A two-helix minibinder against a capsid protein from Bacilli

The starting design was a 67-residue minibinder that laid two helices against a capsid protein from Bacilli, on a site made mostly of loops. Every structure and binding outcome described here was computed, and none was measured.

Target sequence: MTIPYPEKYMKPELGIGKLANYQGVQADSLVVGVGGLGFGVGVQVTEDVATTYKDGQFYGISYAKNYVEEIPYGDVEKVGKYKEHEMVPILRKGAIWVKVDEDVLAGENAKALSTGNFGKATISSDPATTPSDTVIGTFKTTASAGNLAVLQINLP

Starting binder sequence: SKKEEEKIQDLEWMEENLKDMYLITKNFIRAFRKASKKKRKQMLREFRDIMRYYMEELMEMIRAILQ

Co-folded model of the target and the binder:
Amino acid sequence: MTIPYPEKYMKPELGIGKLANYQGVQADSLVVGVGGLGFGVGVQVTEDVATTYKDGQFYGISYAKNYVEEIPYGDVEKVGKYKEHEMVPILRKGAIWVKVDEDVLAGENAKALSTGNFGKATISSDPATTPSDTVIGTFKTTASAGNLAVLQINLP
Amino acid sequence: SKKEEEKIQDLEWMEENLKDMYLITKNFIRAFRKASKKKRKQMLREFRDIMRYYMEELMEMIRAILQ
């Protein structure tokens, strides 16, 4: 039996970018660049403008500020995204729900992916031929690809 | 005092974590009912890790309050 009333928001999208711990949170506010910026995605910054992480320097993770306040009822189309020129809070230190593009286990090292989502960082067993991934944090929960996991980061 | 205000703030953050655990559990139950028997085992392991994370965070907050 299906749910009698369809979910107004997709469940993975409802949780993405939600803080998983409220203590010790540190975040910056920056202006969102061209194309907008989703909730719970990796962020890179160029000249104080935040865009989805791709191949630059990982700056942090966009989070849905005051998730409890909810996305405004009339702004359903904005669920999960900041528009160009809006201010986005970018998590620098804390724990946050993010989407993973591959299976992850609690305790594994994390890397940012060019999709804006996350995956496990691999430390090369032969660094002379294969460089290690850049570790940006640690997964605190276990998730299958396409689902949400808690990712903890602690950037300077 | 400031130390008592910090304890109140920590208690309020604990309440938020409990609300999150409730919502996660509610959504998990709905997904679990729809899931195949095979997927249910993996889902339970994932849920265990989520609840362990939140329970450990709550215990850390309680320890901080007792200091």

On the binder's first helix, Trp13 and Glu16 rested against target Tyr22, while Asp20 hydrogen-bonded to that tyrosine and formed a salt bridge with target Lys18. On the second, Glu46 and Asp49 met the target loop from Thr142 to Ser144, Ile50 and Tyr54 lay against target Trp97, and Tyr53 sat among target Ala20, Lys140 and Val150. Each step made substitutions in the template, meaning the best design so far, and was compared with it.

The first step changed binder Asn17 to Pro and Glu57 to Arg. Asn17 had grazed target Tyr22, and Glu57 had hydrogen-bonded to target Asn21. The pair probably left the binder holding the target far less tightly, and no reliable pose emerged. Proline disrupts helices and arginine reversed the charge at 57, so either could have been responsible.

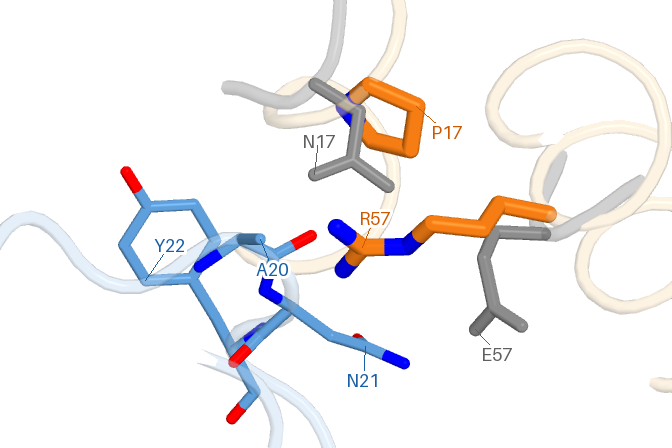
Binder Asn17 to Pro and Glu57 to Arg, overlaid on the template pose near target Ala20, Asn21 and Tyr22, with old side chains gray, new ones orange and target residues blue. The close-ups each come from a single predicted structure, whose polar contacts are dashed; the text counts only contacts that most of the models share.

Next came Asp10 to Arg and Tyr53 to Lys. Asp10 had hydrogen-bonded to target Gln23, while Tyr53, besides filling its niche, had bonded to the backbone of target Ala20. This binder was predicted to stick far worse than the template and could not be placed with confidence. A flexible cation beside target Lys140 seemed a poor replacement for a ring, though the charge reversal at 10 may have contributed.

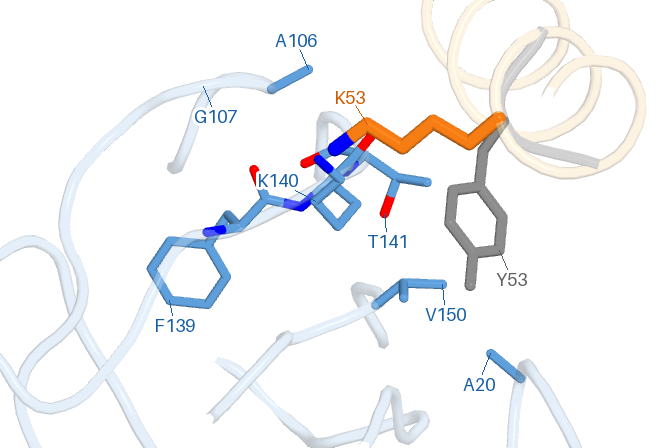
Tyr53 to Lys, overlaid on the template pose near target Ala20, Lys140 and Val150.

The third step paired Arg30 to Val with Tyr53 to Glu. Arg30 had sat near the like charge of target Lys11, and Tyr53 against target Ala20, Lys140 and Val150. Together they severely compromised the computed affinity, leaving no dependable pose. Any relief of repulsion was perhaps outweighed by putting a carboxylate in largely nonpolar surroundings.

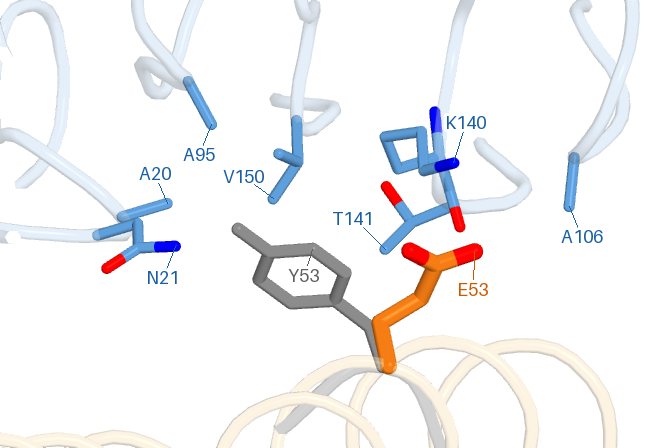
Tyr53 to Glu, overlaid on the template pose near target Ala20, Lys140 and Val150.

Ile50 to Met was then tried with Glu57 to Asp. Ile50 had nestled against target Trp97 and Thr141, and Glu57 had reached target Asn21. Predicted affinity fell steeply, and the docking became uncertain. Methionine may have fitted less snugly than branched isoleucine, or aspartate may have been too short; the pairing left this open.

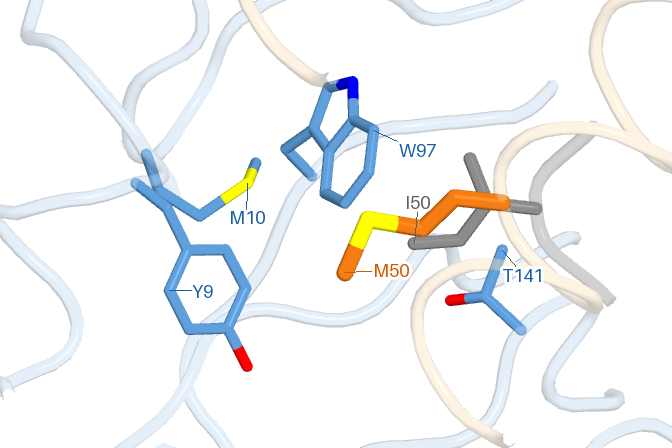
Ile50 to Met, near target Trp97 and Thr141.

The fifth step changed Trp13 to Tyr and Asn27 to Gln. Trp13 had covered target Tyr22 and Gln23, and Asn27 had leaned on target Lys11. Modelled binding improved, and this design became the template. Tyr13 kept the same partners, Gln27 brushed target Pro12, Glu13 and Leu14, and binder Tyr54 traded its packing against target Trp97 for Ala20. The helices may have seated better, but neither substitution could be credited alone.

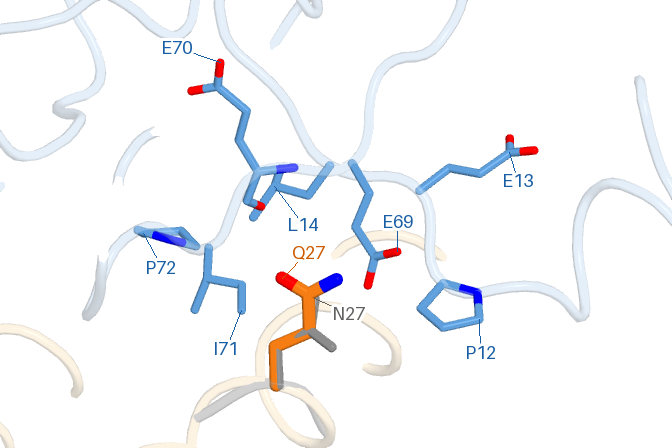
Asn27 to Gln near target Pro12, Glu13 and Leu14, with the old binder overlaid on the new pose.

Glu46 to Leu followed on its own. The glutamate had lain against target Thr142 and hydrogen-bonded to both the backbone and side chain of target Ser144. The substitution probably left the binder far more weakly attached, with no convincing pose. Leucine cannot make those side-chain hydrogen bonds, which suggested that this loop needed a polar partner.

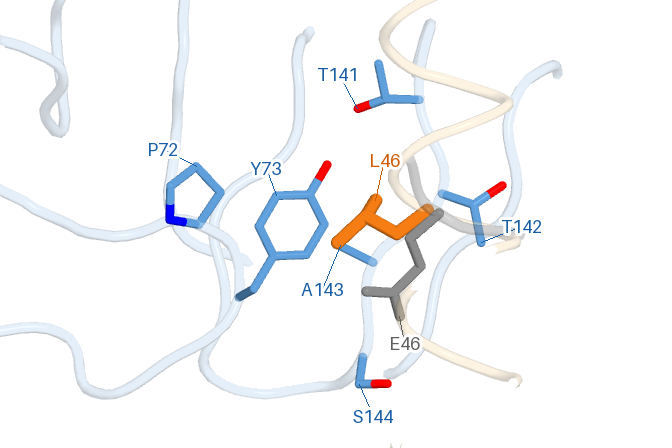
Glu46 to Leu, overlaid on the template pose near target Thr142, Ala143 and Ser144.

The seventh step was Glu15 to Arg, at a position with no persistent target contact. The binder bearing it was expected to stick about as well as the template, which was retained. The pose shifted, but arginine found no lasting partner either, presumably why the charge reversal mattered little.

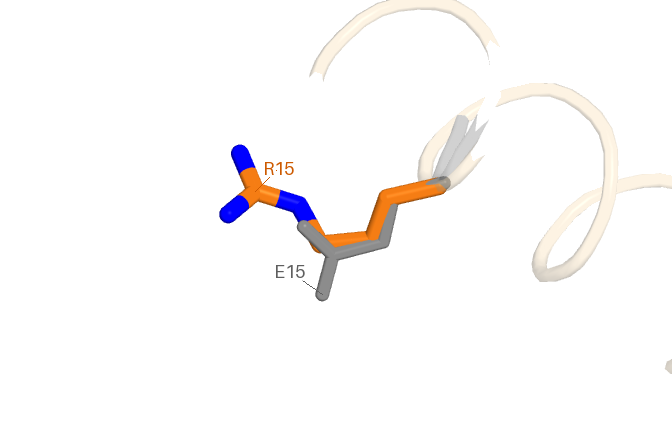
Glu15 to Arg, with the old binder overlaid on the new pose and no target residue close enough to draw.

Then came Lys19 to Tyr and Gln42 to Thr. Lys19 had rested on target Tyr9, and Gln42 had skimmed target Thr142 and Ser144. Predicted affinity was roughly conserved, and neither substitution was kept. Tyr19 lay against target Met10 instead, while Thr42 still grazed Ser144. This looked like an even exchange of peripheral contacts.

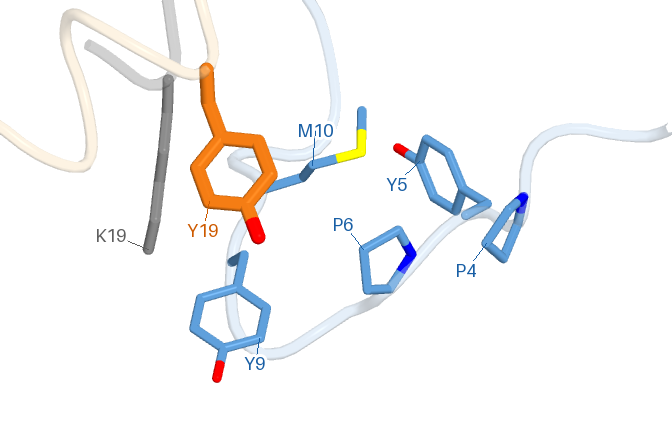
Lys19 to Tyr, near target Tyr9 and Met10.

The ninth step combined Asn17 to Thr with Phe47 to Ile. Asn17 had lightly touched target Ala20, Asn21 and Tyr22, while Phe47 had no regular partner on the target. Predicted affinity stayed about the same, as did the template. Thr17 brushed only Tyr22, Ile47 stayed off the target, and binder Glu57 lost its hydrogen bond to target Asn21. That bond was apparently dispensable here.

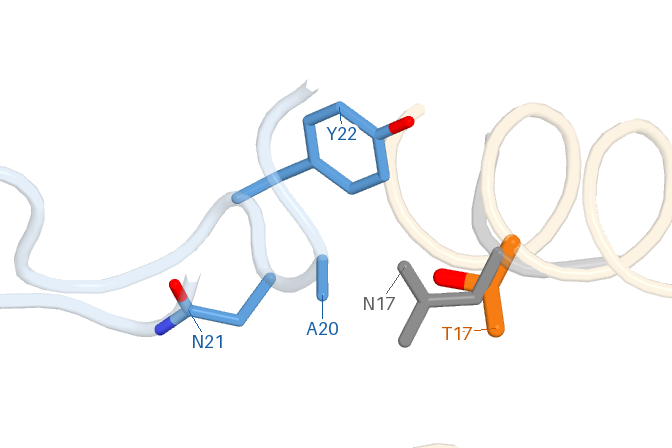
Asn17 to Thr, near target Ala20, Asn21 and Tyr22.

Phe28 to Trp and Phe47 to Tyr came next; neither phenylalanine had been in sustained contact with the target. Computed binding worsened. Trp28 reached target Tyr73, Tyr47 gained no partner, and the pose moved, with binder Tyr54 returning from target Ala20 to Trp97. The bulkier side chains may have disturbed the seating of the helices by more than the new contact repaid.

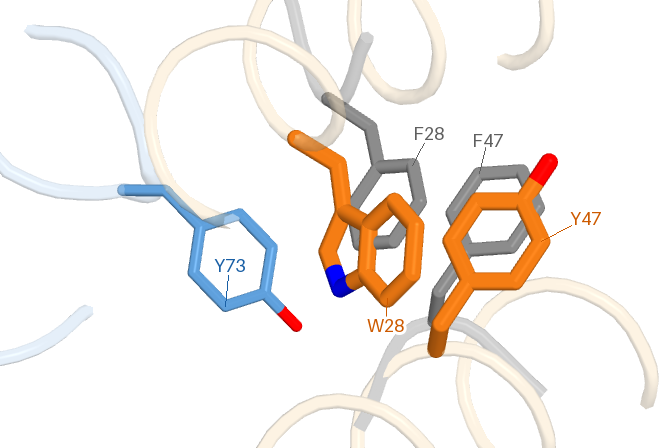
Phe28 to Trp and Phe47 to Tyr, with target Tyr73.

The eleventh step changed Asp10 to Tyr and Tyr53 to Ile, replacing the residues that hydrogen-bonded to target Gln23 and the Ala20 backbone. These probably left the binder gripping the target far less tightly, and its position could not be established. Isoleucine is nonpolar but short and branched, so it may have failed to fill the space of a ring, although the loss of Asp10 clouded that reading.

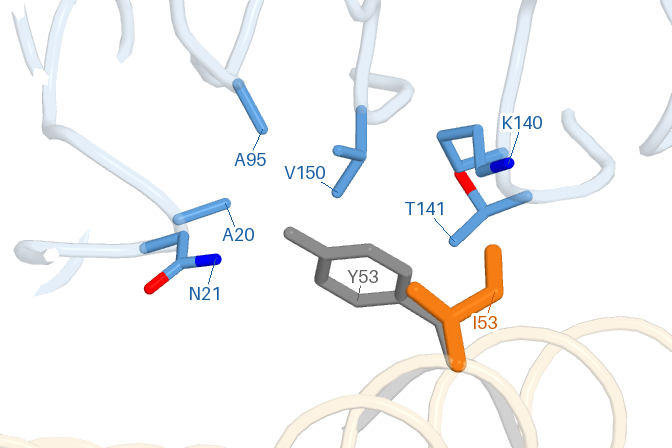
Tyr53 to Ile, overlaid on the template pose near target Ala20, Lys140 and Val150.

Gln27 to His was then combined with Asp49 to Asn. Gln27 had skirted target Pro12 to Leu14, while Asp49 had lain against target Ala106 and Thr142 and hydrogen-bonded to the latter. This binder was predicted to stick much worse than the template, without a trustworthy pose. Neutral asparagine may have been a weaker acceptor for the threonine, or histidine an awkward fit at 27.

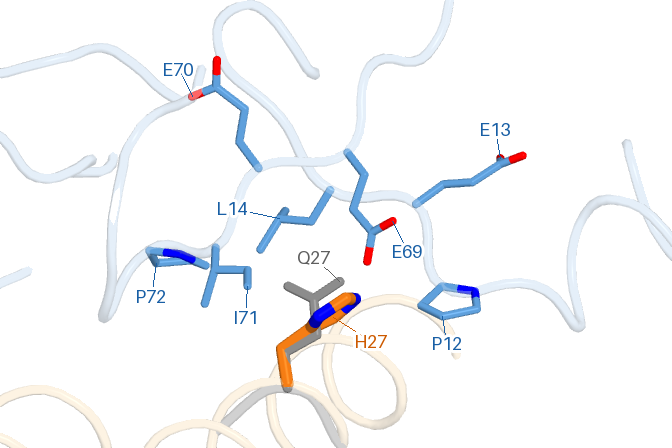
Gln27 to His, overlaid on the template pose near target Pro12, Glu13 and Leu14.

The thirteenth step was Glu15 to Asp, shortening a side chain that had no stable contact with the target. Introduced alone, it improved the modelled affinity, and the variant became the template. The pose shifted, yet Asp15 also lacked a steady partner. Its contacts did not explain the gain.

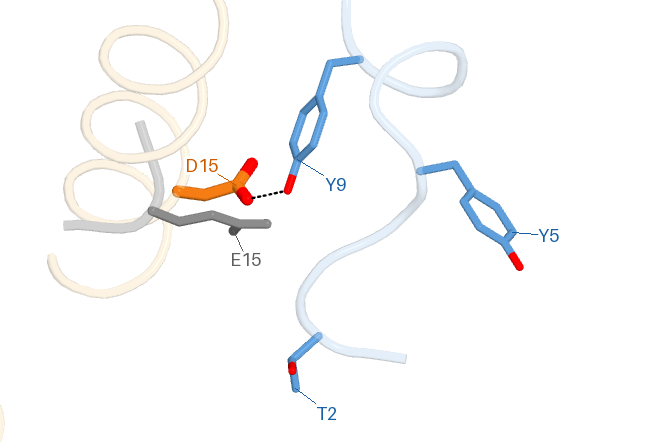
Glu15 to Asp, with target Thr2, Tyr5 and Tyr9.

Phe28 to Tyr and Tyr53 to Gln followed. In this template Phe28 lay against target Tyr73, and Tyr53 still met target Ala20, Lys140 and Val150. Predicted affinity dropped sharply, and no pose was well supported. Glutamine can hydrogen-bond but offers no broad nonpolar face, a plausible cause, though the added hydroxyl at 28 could also have hurt.

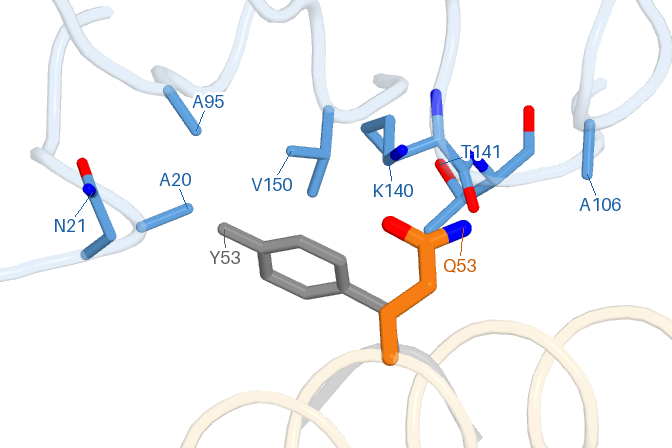
Tyr53 to Gln, overlaid on the template pose near target Ala20, Lys140 and Val150.

The fifteenth step changed Leu23 to Phe and Met61 to Ala. Leu23 had pressed against target Leu14, and Met61 had just reached target Tyr22 and Gln23. Computed binding worsened greatly. The binder moved, Phe23 kept no steady contact, Ala61 only grazed Tyr22, and binder Tyr13 lost its hold on target Gln23. Enlarging one side chain while trimming the other seemed to loosen both patches.

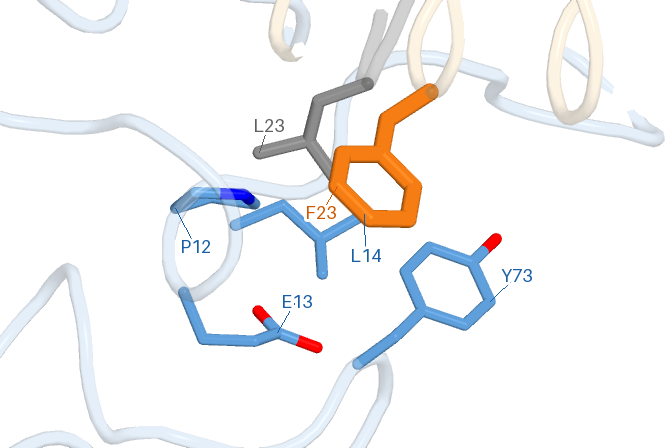
Leu23 to Phe, with target Pro12, Glu13, Leu14 and Tyr73.

Next was Glu16 to Asp, at a residue that rested against target Tyr22. It probably left the binder attached about as tightly, and it was not carried forward. Asp16 still met Tyr22, suggesting that the extra length of glutamate was unnecessary.

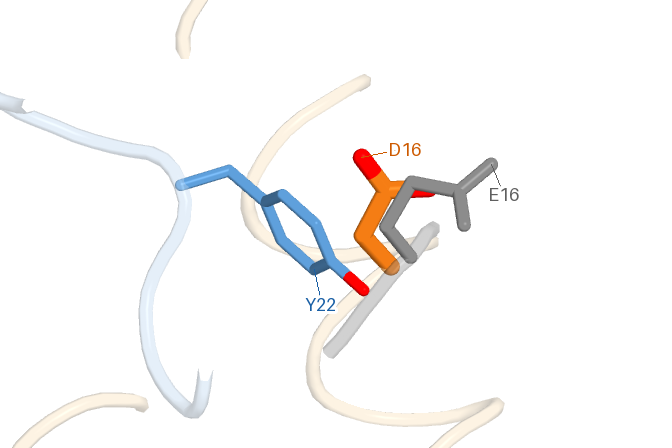
Glu16 to Asp, beside target Tyr22.

The seventeenth step joined Phe28 to Glu with Glu46 to Leu. Phe28 had contacted target Tyr73, and Glu46 target Thr142 and Ser144. The resulting binder was expected to stick far worse than the template and had no credible placement. Leu46 had done as much alone in an earlier template, so little could be inferred about Glu28.

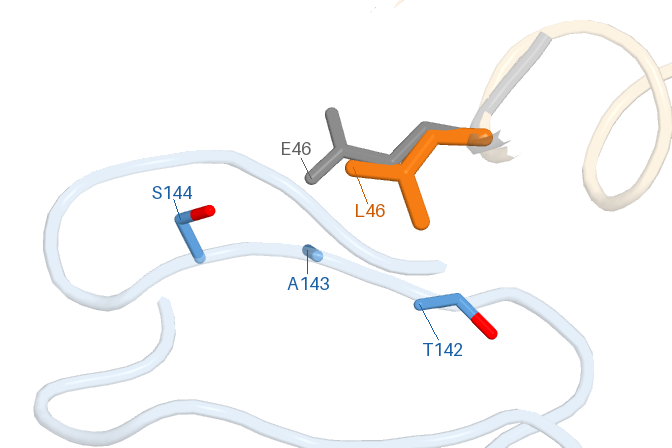
Glu46 to Leu, overlaid on the template pose near target Thr142, Ala143 and Ser144.

Then came Tyr13 to Met and Tyr53 to Phe. Tyr13 had lain over target Tyr22 and Gln23, while Tyr53 had contacted target Ala20, Lys140 and Val150 and bonded to the Ala20 backbone. The pair improved the predicted affinity and was kept. Met13 held the same partners, and Phe53 gave up the hydrogen bond but added target Ala95 to its packing. Binder Glu57 and Met61 settled against target Asn21 and Gln23, respectively, while Glu46 lost its bond to the target Ser144 side chain and Asp49 its packing against Thr142. The ring at 53 seemed to matter more than its hydroxyl, though Met13 may have supplied some or all of the gain.

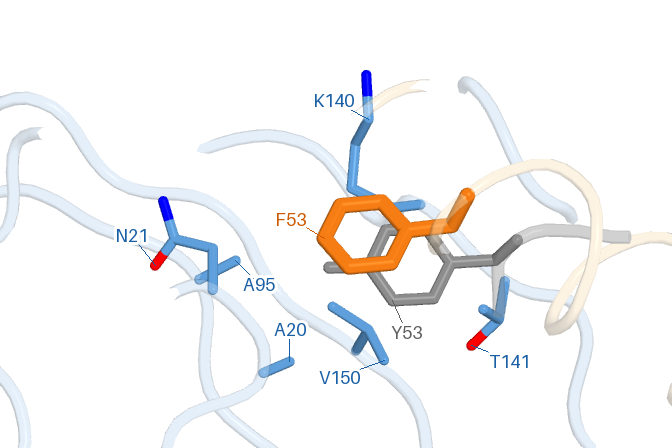
Tyr53 to Phe, near target Ala20, Ala95, Lys140 and Val150.

That design was the best overall. It differed from the start by Trp13 to Met, Glu15 to Asp, Asn27 to Gln and Tyr53 to Phe, and was predicted to bind far better, with a confidently modelled interface.

Final binder sequence: SKKEEEKIQDLEMMDENLKDMYLITKQFIRAFRKASKKKRKQMLREFRDIMRFYMEELMEMIRAILQ

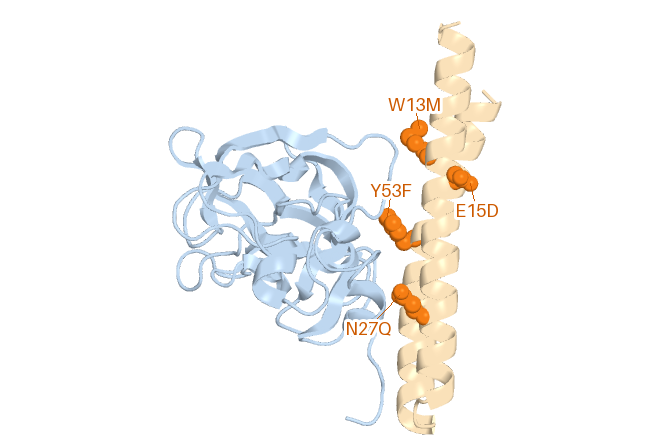
The final complex, with the target pale blue, the binder pale orange and side chains that differ from the start as orange spheres.

The predictions favored an aromatic ring at binder position 53, among target Ala20, Ala95, Lys140 and Val150. Lysine, glutamate, isoleucine and glutamine there all accompanied large predicted losses, though always with a second substitution. Nearby, the best design kept Ile50 and Tyr54 against target Trp97, and Glu46 and Asp49 against the Thr142 loop, with Gln42 bonding to target Ser144. Leucine at 46 was the clearest thing to avoid.

On the first helix, the models favored a sizeable uncharged side chain at 13 over target Tyr22 and Gln23, and accepted either acid at 16. Binder Asp20, never varied, paired with target Lys18 and Tyr22, Leu23 and Ile24 covered target Leu14, and Gln27 ended up bonded to the backbone of target Tyr9. Aspartate was preferred at 15 for reasons that stayed unclear, while positions 19 and 42 appeared tolerant. On the weaker evidence of paired substitutions, the predictions argued against proline within the helix, extra bulk at 23 or 28, and disturbing Asp49, Ile50, Glu57 or Met61.